Biochemist: The target is the flagellar protein FlhE from Yersinia enterocolitica, and the site is a patch of strands and adjoining loops. The binder is an antibody Fv.

Target: SGSWVADDIGITQSVRGVAISAKPLQSPVALAQDNARIVSISWRYQLMSAAPDGLQVKLCTPTRCMPLEGGSGLSRGLAGEAAATQLTFIYFIAGKGRVNPPLQVINHQVIVNYR

Starting design: VH: QVQLVQSGAEVKKPGSSVKVSCKASGGSISDNVINWVRQAPGQGLEWMGGINPIYDFRNYAQKFQGRVTITADKSTSTAYMELSSLRSEDTAVYYCARDRGGPQIWYANYEVWGQGTTVTVSS VL: QSVLTQPPSASGTPGQRVTISCSGSSSDDGIDLFNWYQQLPGTAPKLLIYDTDERLSGVPDRFSGSKSGTSASLAISGLQSEDEADYYCAALDLNNLSNVFGGGIKLTVL

Co-folded model of the target and the binder:
Amino acid sequence: SGSWVADDIGITQSVRGVAISAKPLQSPVALAQDNARIVSISWRYQLMSAAPDGLQVKLCTPTRCMPLEGGSGLSRGLAGEAAATQLTFIYFIAGKGRVNPPLQVINHQVIVNYR
Amino acid sequence: QVQLVQSGAEVKKPGSSVKVSCKASGGSISDNVINWVRQAPGQGLEWMGGINPIYDFRNYAQKFQGRVTITADKSTSTAYMELSSLRSEDTAVYYCARDRGGPQIWYANYEVWGQGTTVTVSS
Amino acid sequence: QSVLTQPPSASGTPGQRVTISCSGSSSDDGIDLFNWYQQLPGTAPKLLIYDTDERLSGVPDRFSGSKSGTSASLAISGLQSEDEADYYCAALDLNNLSNVFGGGIKLTVL
């Protein structure tokens, strides 16, 4: 078992109705076992301003996503995925038109717990 | 004006693999998310997956997970879709399609399509 | 997994207004905006409508899109013989970033 942590600056989004895939996060160090699996993920993203109405945030592997409720949490929604997988924050704001002020994600982070 | 030009038709045996290419001209393959959509004879459109060409983020339809690999080569401005363990039901026209808004934007707005590549799987 | 359902066919006569439907289920909470594609025989699909009701440049204004909840409609007024084609609705499914296509509807102009 073990854990890894990664973070990065987030995205800016001024338009509703499209999803933005941020730069993927991955383990900064090689995992000891290549068959290790995710048990849970502690995540957080920090916004410059209040969340716009209709904001949906997901955390995704190449094959599936889990929803993120609020700016931080702990979830088992990606349990069973490979621990060495890339994880991508996806930001979406429902509706059409511009977002004022723009969504600005200062930073986002994952702590991946695996076995 | 960006155009997507795909490789030519292929005839394959069950159990083999196929790799279809999709070359961008008039722009770069890395300007937008590239998607792959197939259409079996007489059937509808089926999304297979897509790639963010900047960060090599790949997103596959669950049906094809484990059999499909989508890649992009910025130096040749070409995206690829490889489908393995072919079966007769994989006989279809395979399209690449370019999303809009930038390489990180998943919009599902496919204004630009390749011409299609027919793959026939028969013994 | 989101599913978009379309009737298999529809028909109309020249000059008529026809409405082509696209239904999502009430459990499809990852779908917001709809796109519409036209496909003529032997050709790649052509985008007509994006963001539910926005026509792509060059698309005649007799094509219009709308939605209600998880369902969408494409209306074609002043139907012309050249409108005979297959029509697909599509949407980005935010639950997994997939592009979901309806099964397609063959429009016949009588």
């Amino acid at each position: 078992s073990g854990s890894w942590v990664a973070d990065d600056i987030g995205i800016t989004q001024s338009v509703r109705g499209v999803a933005i895939s941020a730069k993927p996060l991955q383990s900064p160090v090689a995992l000891a076992q290549d068959n290790a699996r995710i048990v849970s993920i502690s995540w957080r993203y920090q916004l410059m301003s209040a969340a716009p109405d209709g904001l949906q945030v997901k955390l995704c592997t190449p094959t599936r996503c889990m929803p993120l409720e609020g700016g931080s949490g702990l979830s088992r929604g990606l349990a069973g995925e490979a621990a060495a997988t890339q994880l991508t924050f996806i930001y979406f704001i429902a509706g059409k038109g511009r977002v004022n002020p723009p969504l600005q994600v200062i930073n986002h982070q994952v702590i991946v717990n695996y076995r | 004006q960006v155009q997507l030009v795909q490789s030519g038709a292929e005839v394959k045996k069950p159990g083999s693999s196929v790799k279809v290419s999709c070359k961008a001209s008039g722009g770069s393959i890395s300007d937008n998310v590239i998607n792959w959509v197939r259409q079996a004879p007489g059937q509808g459109l089926e999304w297979m997956g897509g790639i963010n060409p900047i960060y090599d983020f790949r997103n596959y339809a669950q049906k094809f997970q484990g059999r499909v690999t989508i890649t992009a080569d910025k130096s040749t401005s070409t995206a690829y879709m490889e489908l393995s363990s072919l079966r007769s039901e994989d006989t279809a026209v395979y399209y690449c399609a370019r999303d809009r808004g930038g390489p990180q934007i998943w919009y599902a707005n496919y204004e630009v399509w390749g011409q299609g590549t027919t793959v026939t799987v028969s013994s | 997994q989101s599913v978009l359902t379309q009737p298999p066919s529809a028909s109309g006569t020249p000059g008529q207004r026809v409405t082509i439907s696209c239904s999502g289920s009430s459990s499809d909470d990852g779908i917001d905006l709809f796109n519409w594609y036209q496909q003529l025989p032997g050709t790649a699909p052509k985008l007509l409508i994006y963001d539910t009701d926005e026509r792509l440049s060059g698309v005649p204004d007799r094509f219009s899109g709308s939605k209600s909840g998880t369902s969408a409609s494409l209306a074609i007024s002043g139907l012309q013989s050249e409108d005979e084609a297959d029509y697909y609705c599509a949407a980005l499914d935010l639950n997994n970033l997939s592009n979901v296509f309806g099964g397609g509807i063959k429009l016949t102009v009588l």

How do they meet?

Structural biologist: The heavy chain (HC) pairs its CDR-H3 backbone with the target strand at Ala19 and Ser21, while the light chain (LC) reaches target Phe92 and Lys96. Numbering is sequential along each chain, and residues without HC or LC are the target's. All structures and binding outcomes here are computational estimates, and none has been measured.

Biochemist: What does LC p.Leu94Ile do in CDR-L3?

Structural biologist: Predicted affinity increases, and this becomes the working design. Both side chains rest against Phe92. Isoleucine branches closer to the backbone and may fit that ring better.

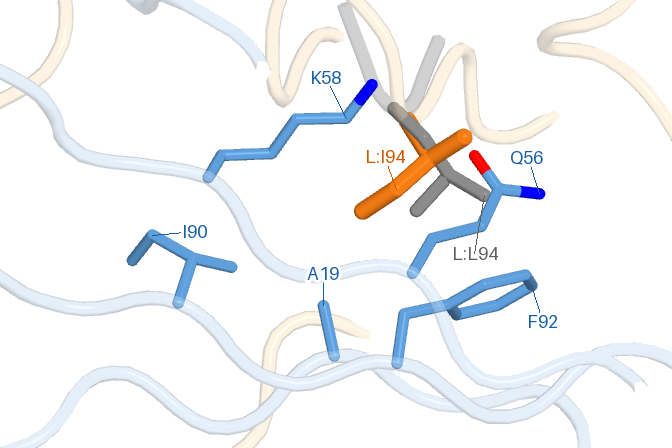
LC p.Leu94Ile, with the old side chain gray, the new one orange, and target residues including Lys58 and Phe92 blue. In every panel, a dashed line is a polar contact in that particular model; some don't hold up in repeat predictions, and the text doesn't count them.

Biochemist: And LC p.Asn96Asp, in the same loop?

Structural biologist: It is predicted to be harmless, but is not kept. Asparagine has no steady contact and aspartate only grazes Cys65, so the charge probably finds little to act on.

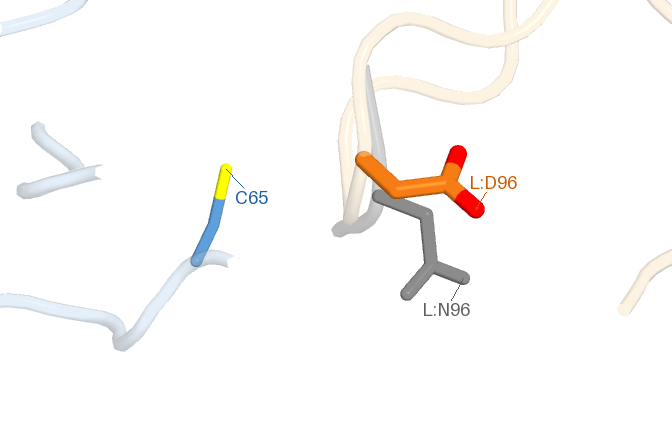
LC p.Asn96Asp beside target Cys65.

Biochemist: What about HC p.Tyr107Thr in CDR-H3?

Structural biologist: Predicted affinity holds steady, so tyrosine stays. Threonine also lies against Val18, suggesting that this contact needs no aromatic ring.

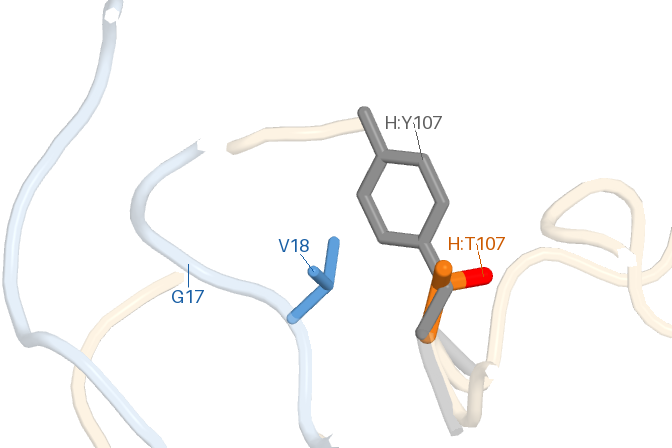
HC p.Tyr107Thr near target Gly17 and Val18.

Biochemist: Suppose HC p.Tyr107Thr comes with LC p.Asp51Trp and LC p.Asp53Trp in CDR-L2?

Structural biologist: That is predicted to be harmful, and is dropped. The tryptophans make nonpolar contacts, but Lys96 loses a backbone hydrogen bond from LC Asp51 and a salt bridge with LC Asp53. Since the threonine alone is neutral, the likely cost is replacing acids with bulky rings around a positive charge.

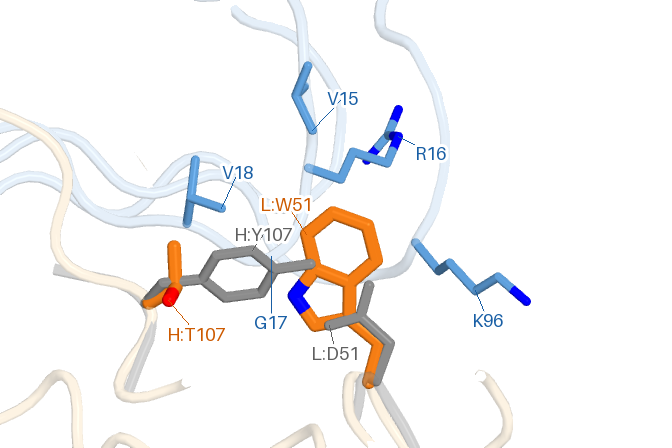
LC p.Asp51Trp and HC p.Tyr107Thr with target Val15, Val18 and Lys96.

Biochemist: How do HC p.Tyr55Val, HC p.Phe57Tyr and HC p.Asn59Trp fare together in CDR-H2?

Structural biologist: Predicted affinity decreases, so none is kept. HC Val55 still meets Lys23 and Pro24, HC Tyr57 trades Cys60 for Pro24, and HC Trp59 spreads across Pro62 to Cys65. Hydrogen bonds to Ser21 and Lys58 disappear elsewhere, perhaps outweighing the added contact.

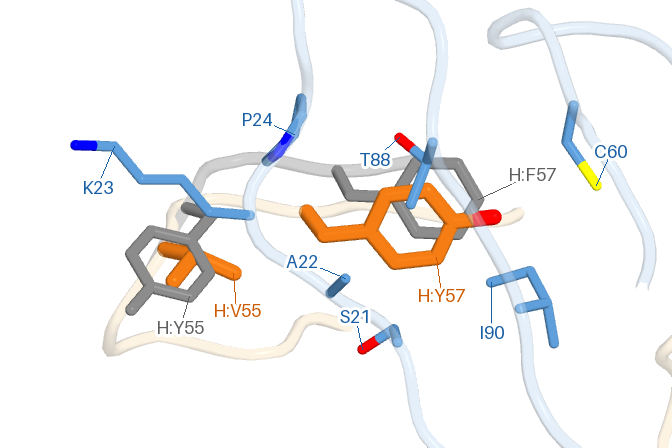
HC p.Phe57Tyr and HC p.Tyr55Val near target Ser21, Lys23, Pro24 and Thr88.

Biochemist: And HC p.Ser28Thr in CDR-H1, with HC p.Gln104Gly and HC p.Tyr107Ser in CDR-H3?

Structural biologist: The set is predicted to be harmless, and the working design stands. HC position 28 has no steady contact either way, and serine still meets Val18. Glycine loses glutamine's side-chain hydrogen bond to Ser21 but keeps the backbone ones, which may suffice.

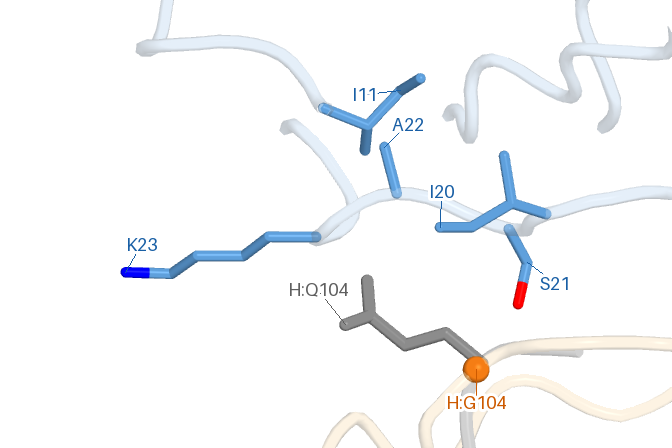
HC p.Gln104Gly beside target Ile20 to Lys23.

Biochemist: What happens with HC p.Phe57Trp, LC p.Leu33Asn and LC p.Thr52Asn?

Structural biologist: Together they are predicted to be helpful, and all enter the working design. Tryptophan adds Pro24 to phenylalanine's contacts with Ser21, Cys60, Thr88 and Ile90. In CDR-L1, LC Asn33 exchanges contact with Lys96 for a hydrogen bond to the Gly95 backbone, while LC Asn52 in CDR-L2 now brushes Lys96. No single mutation can take the credit.

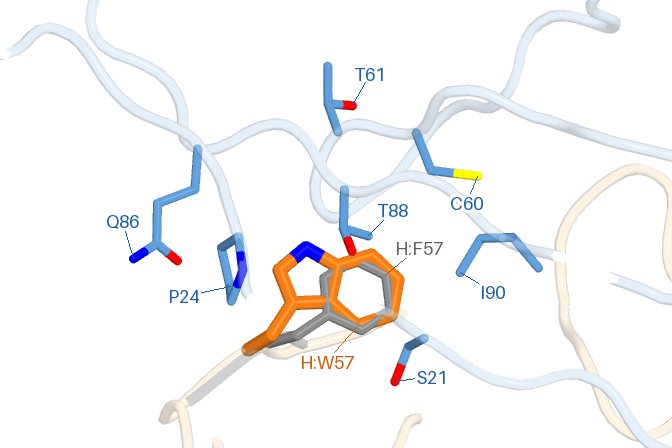
HC p.Phe57Trp among target Ser21, Pro24, Cys60, Thr88 and Ile90.

Biochemist: What does HC p.Gln104Thr do?

Structural biologist: Predicted affinity decreases sharply, so glutamine stays. The backbone bonds to Ser21 survive, though the side-chain bond goes. Elsewhere, HC Trp57 shifts from Ser21 and Ile90 toward Thr61 and Pro62, and framework residue HC Tyr60 loses its backbone bond to Pro62. That wider rearrangement may be the cost.

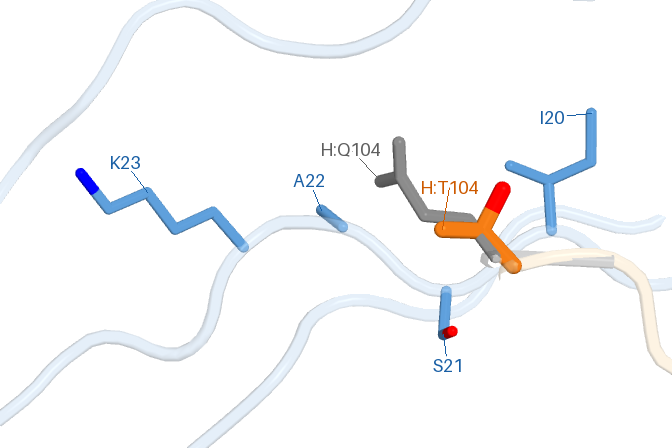
HC p.Gln104Thr beside target Ile20 to Lys23.

Biochemist: And HC p.Gln104Ile?

Structural biologist: This one is predicted to be harmless, though not adopted. Isoleucine keeps the backbone pairing with Ser21, loses the other bonds there and leans on Ile20. It branches like threonine, so branching alone cannot explain threonine's result.

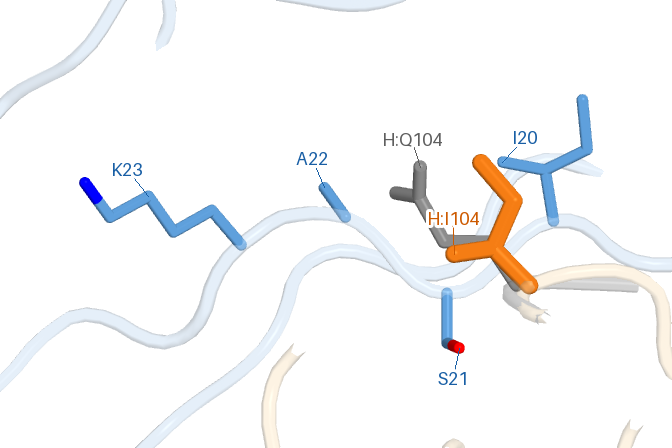
HC p.Gln104Ile beside target Ile20 to Lys23.

Biochemist: What about its neighbour, with HC p.Ile105Val?

Structural biologist: It is predicted to be harmful, so isoleucine remains. Both touch Val18 and Ile20, but valine is a carbon smaller and may fill that hydrophobic patch less well. HC Trp57 also leaves Ser21 and Ile90 again.

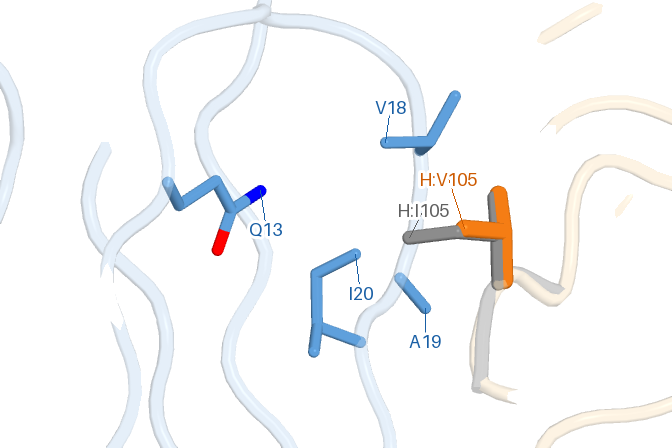
HC p.Ile105Val near target Val18 and Ile20.

Biochemist: Suppose HC p.Gln104Gly and HC p.Tyr107Ser are joined by LC p.Glu54Asp in CDR-L2?

Structural biologist: Predicted affinity is about the same, and the working design stands. The backbone bonds to Ser21 and the Val18 contact persist, and the shorter acid still forms a salt bridge with Lys96.

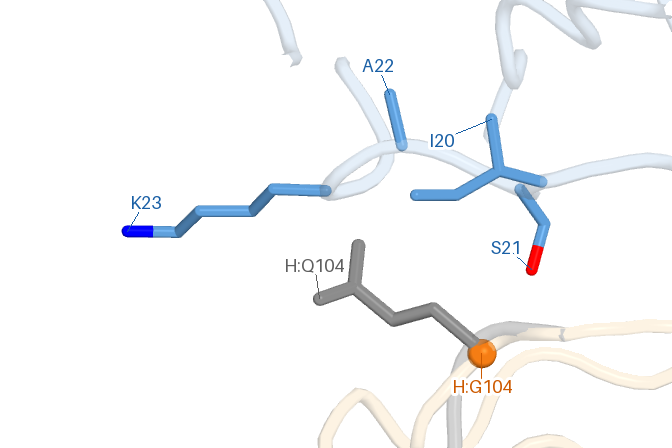
HC p.Gln104Gly with target Ile20, Ser21, Ala22 and Lys23.

Biochemist: How does LC p.Asp32Leu fare in CDR-L1?

Structural biologist: Predicted affinity decreases, and aspartate stays. Leucine retains the contacts with Phe92 and Ala94, but its side chain cannot hydrogen-bond to the Gly95 backbone. That lost bond is the likely reason.

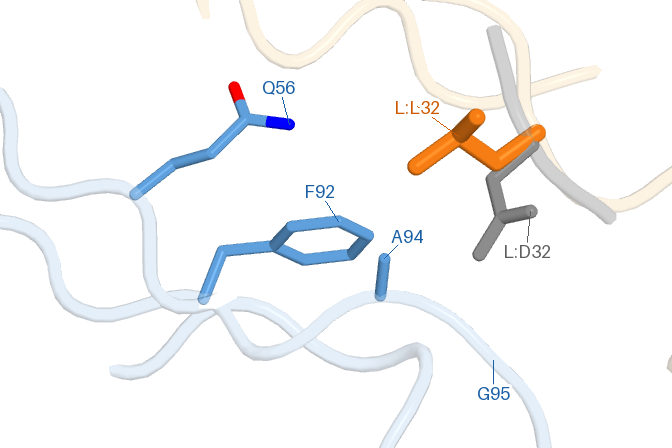
LC p.Asp32Leu near target Phe92, Ala94 and Gly95.

Biochemist: And HC p.Tyr107Ser alone?

Structural biologist: It is predicted to be harmless, and is not carried forward. Even serine maintains the Val18 contact, so size seems to matter little here.

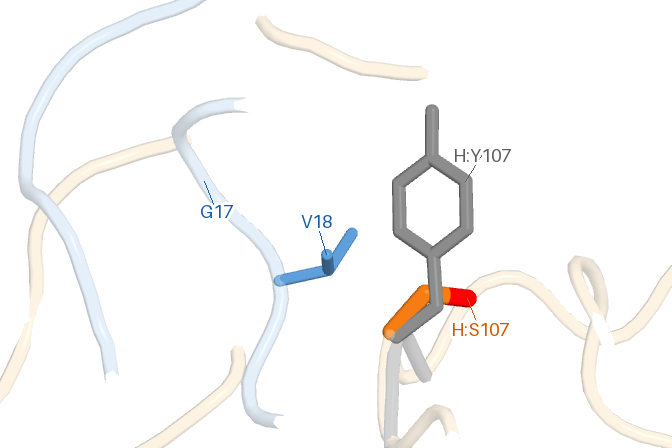
HC p.Tyr107Ser near target Gly17 and Val18.

Biochemist: What does HC p.Trp57Ser do?

Structural biologist: Predicted affinity is essentially unchanged, and tryptophan stays. Serine gives up the ring's broad contact and merely skims Pro24 and Gln86. The contacts don't explain this tolerance, which cautions against crediting tryptophan for the earlier gain.

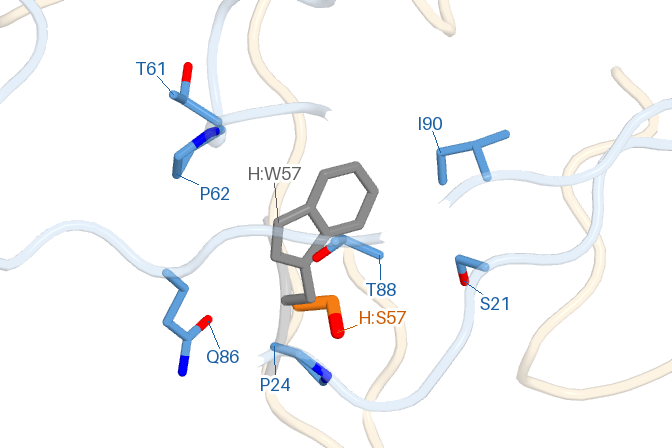
HC p.Trp57Ser among target Ser21, Pro24, Gln86, Thr88 and Ile90.

Biochemist: And HC p.Arg58Pro, also in CDR-H2?

Structural biologist: It is predicted to be helpful, and joins the working design. Both residues only graze Pro62, so the effect is probably indirect. Proline restricts the backbone and may settle the loop: HC Trp57 gains contact with Pro62 and a hydrogen bond to Thr88, though both also appear in designs that do not improve.

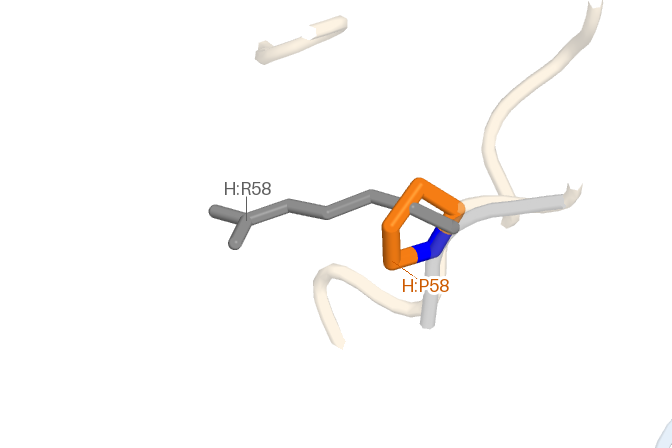
HC p.Arg58Pro, with no target residue close enough to be drawn.

Biochemist: What about HC p.Gln104Phe with LC p.Leu92Met and LC p.Asn95Lys in CDR-L3?

Structural biologist: The combination is predicted to be harmful, and is set aside. Phenylalanine keeps only the backbone bonds to Ser21, and methionine extends beyond Phe92 to Val18 and Ala19. LC Lys95 loses asparagine's hydrogen bond to Lys58 and brings like charges together, a plausible cost that this design does not isolate.

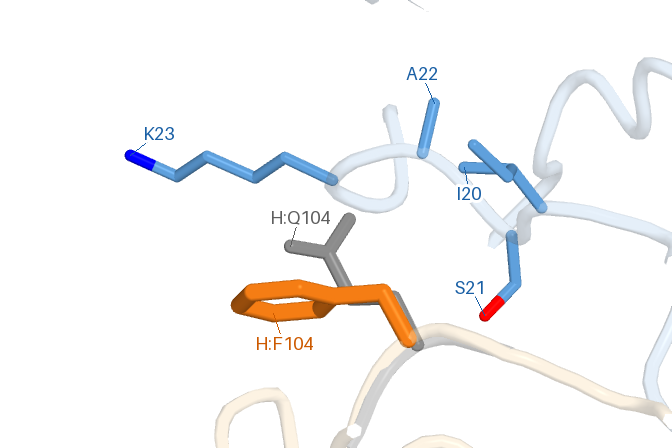
HC p.Gln104Phe beside target Ile20 to Lys23.

Biochemist: Which design is best overall?

Structural biologist: The one carrying HC p.Phe57Trp, HC p.Arg58Pro, LC p.Leu33Asn, LC p.Thr52Asn and LC p.Leu94Ile. Its predicted affinity is far above that of the start, and its interface is modelled with confidence.

Final design: VH: QVQLVQSGAEVKKPGSSVKVSCKASGGSISDNVINWVRQAPGQGLEWMGGINPIYDWPNYAQKFQGRVTITADKSTSTAYMELSSLRSEDTAVYYCARDRGGPQIWYANYEVWGQGTTVTVSS VL: QSVLTQPPSASGTPGQRVTISCSGSSSDDGIDNFNWYQQLPGTAPKLLIYDNDERLSGVPDRFSGSKSGTSASLAISGLQSEDEADYYCAALDINNLSNVFGGGIKLTVL

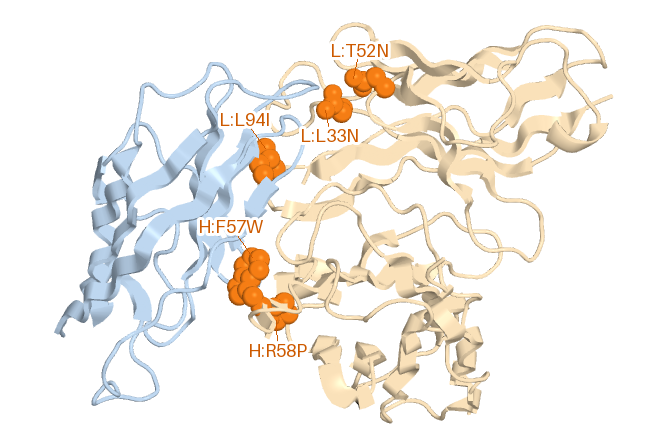
The whole final complex, with the target pale blue, the binder pale orange and side chains that differ from the start as orange spheres.

Biochemist: So what does this target want from a binder?

Structural biologist: The predictions favor backbone pairing from HC Gln104 and HC Trp106 to Ser21 and Ala19, with HC Ile105 covering Val18 and Ile20. They also favor a rigid HC Pro58 and a branched, hydrophobic LC Ile94 against Phe92. Polar groups appear to need matching partners: CDR-L2 acids around Lys96, LC Asp32 and LC Asn33 at the Gly95 backbone, and LC Asn95 at Lys58. HC positions 57 and 107 accept small side chains as well as rings.

The predictions argue against threonine at HC 104, valine at HC 105 and leucine at LC 32. With less certainty, because they come in combinations, they also disfavor tryptophans at LC 51, LC 53 and HC 59, and a lysine facing Lys58.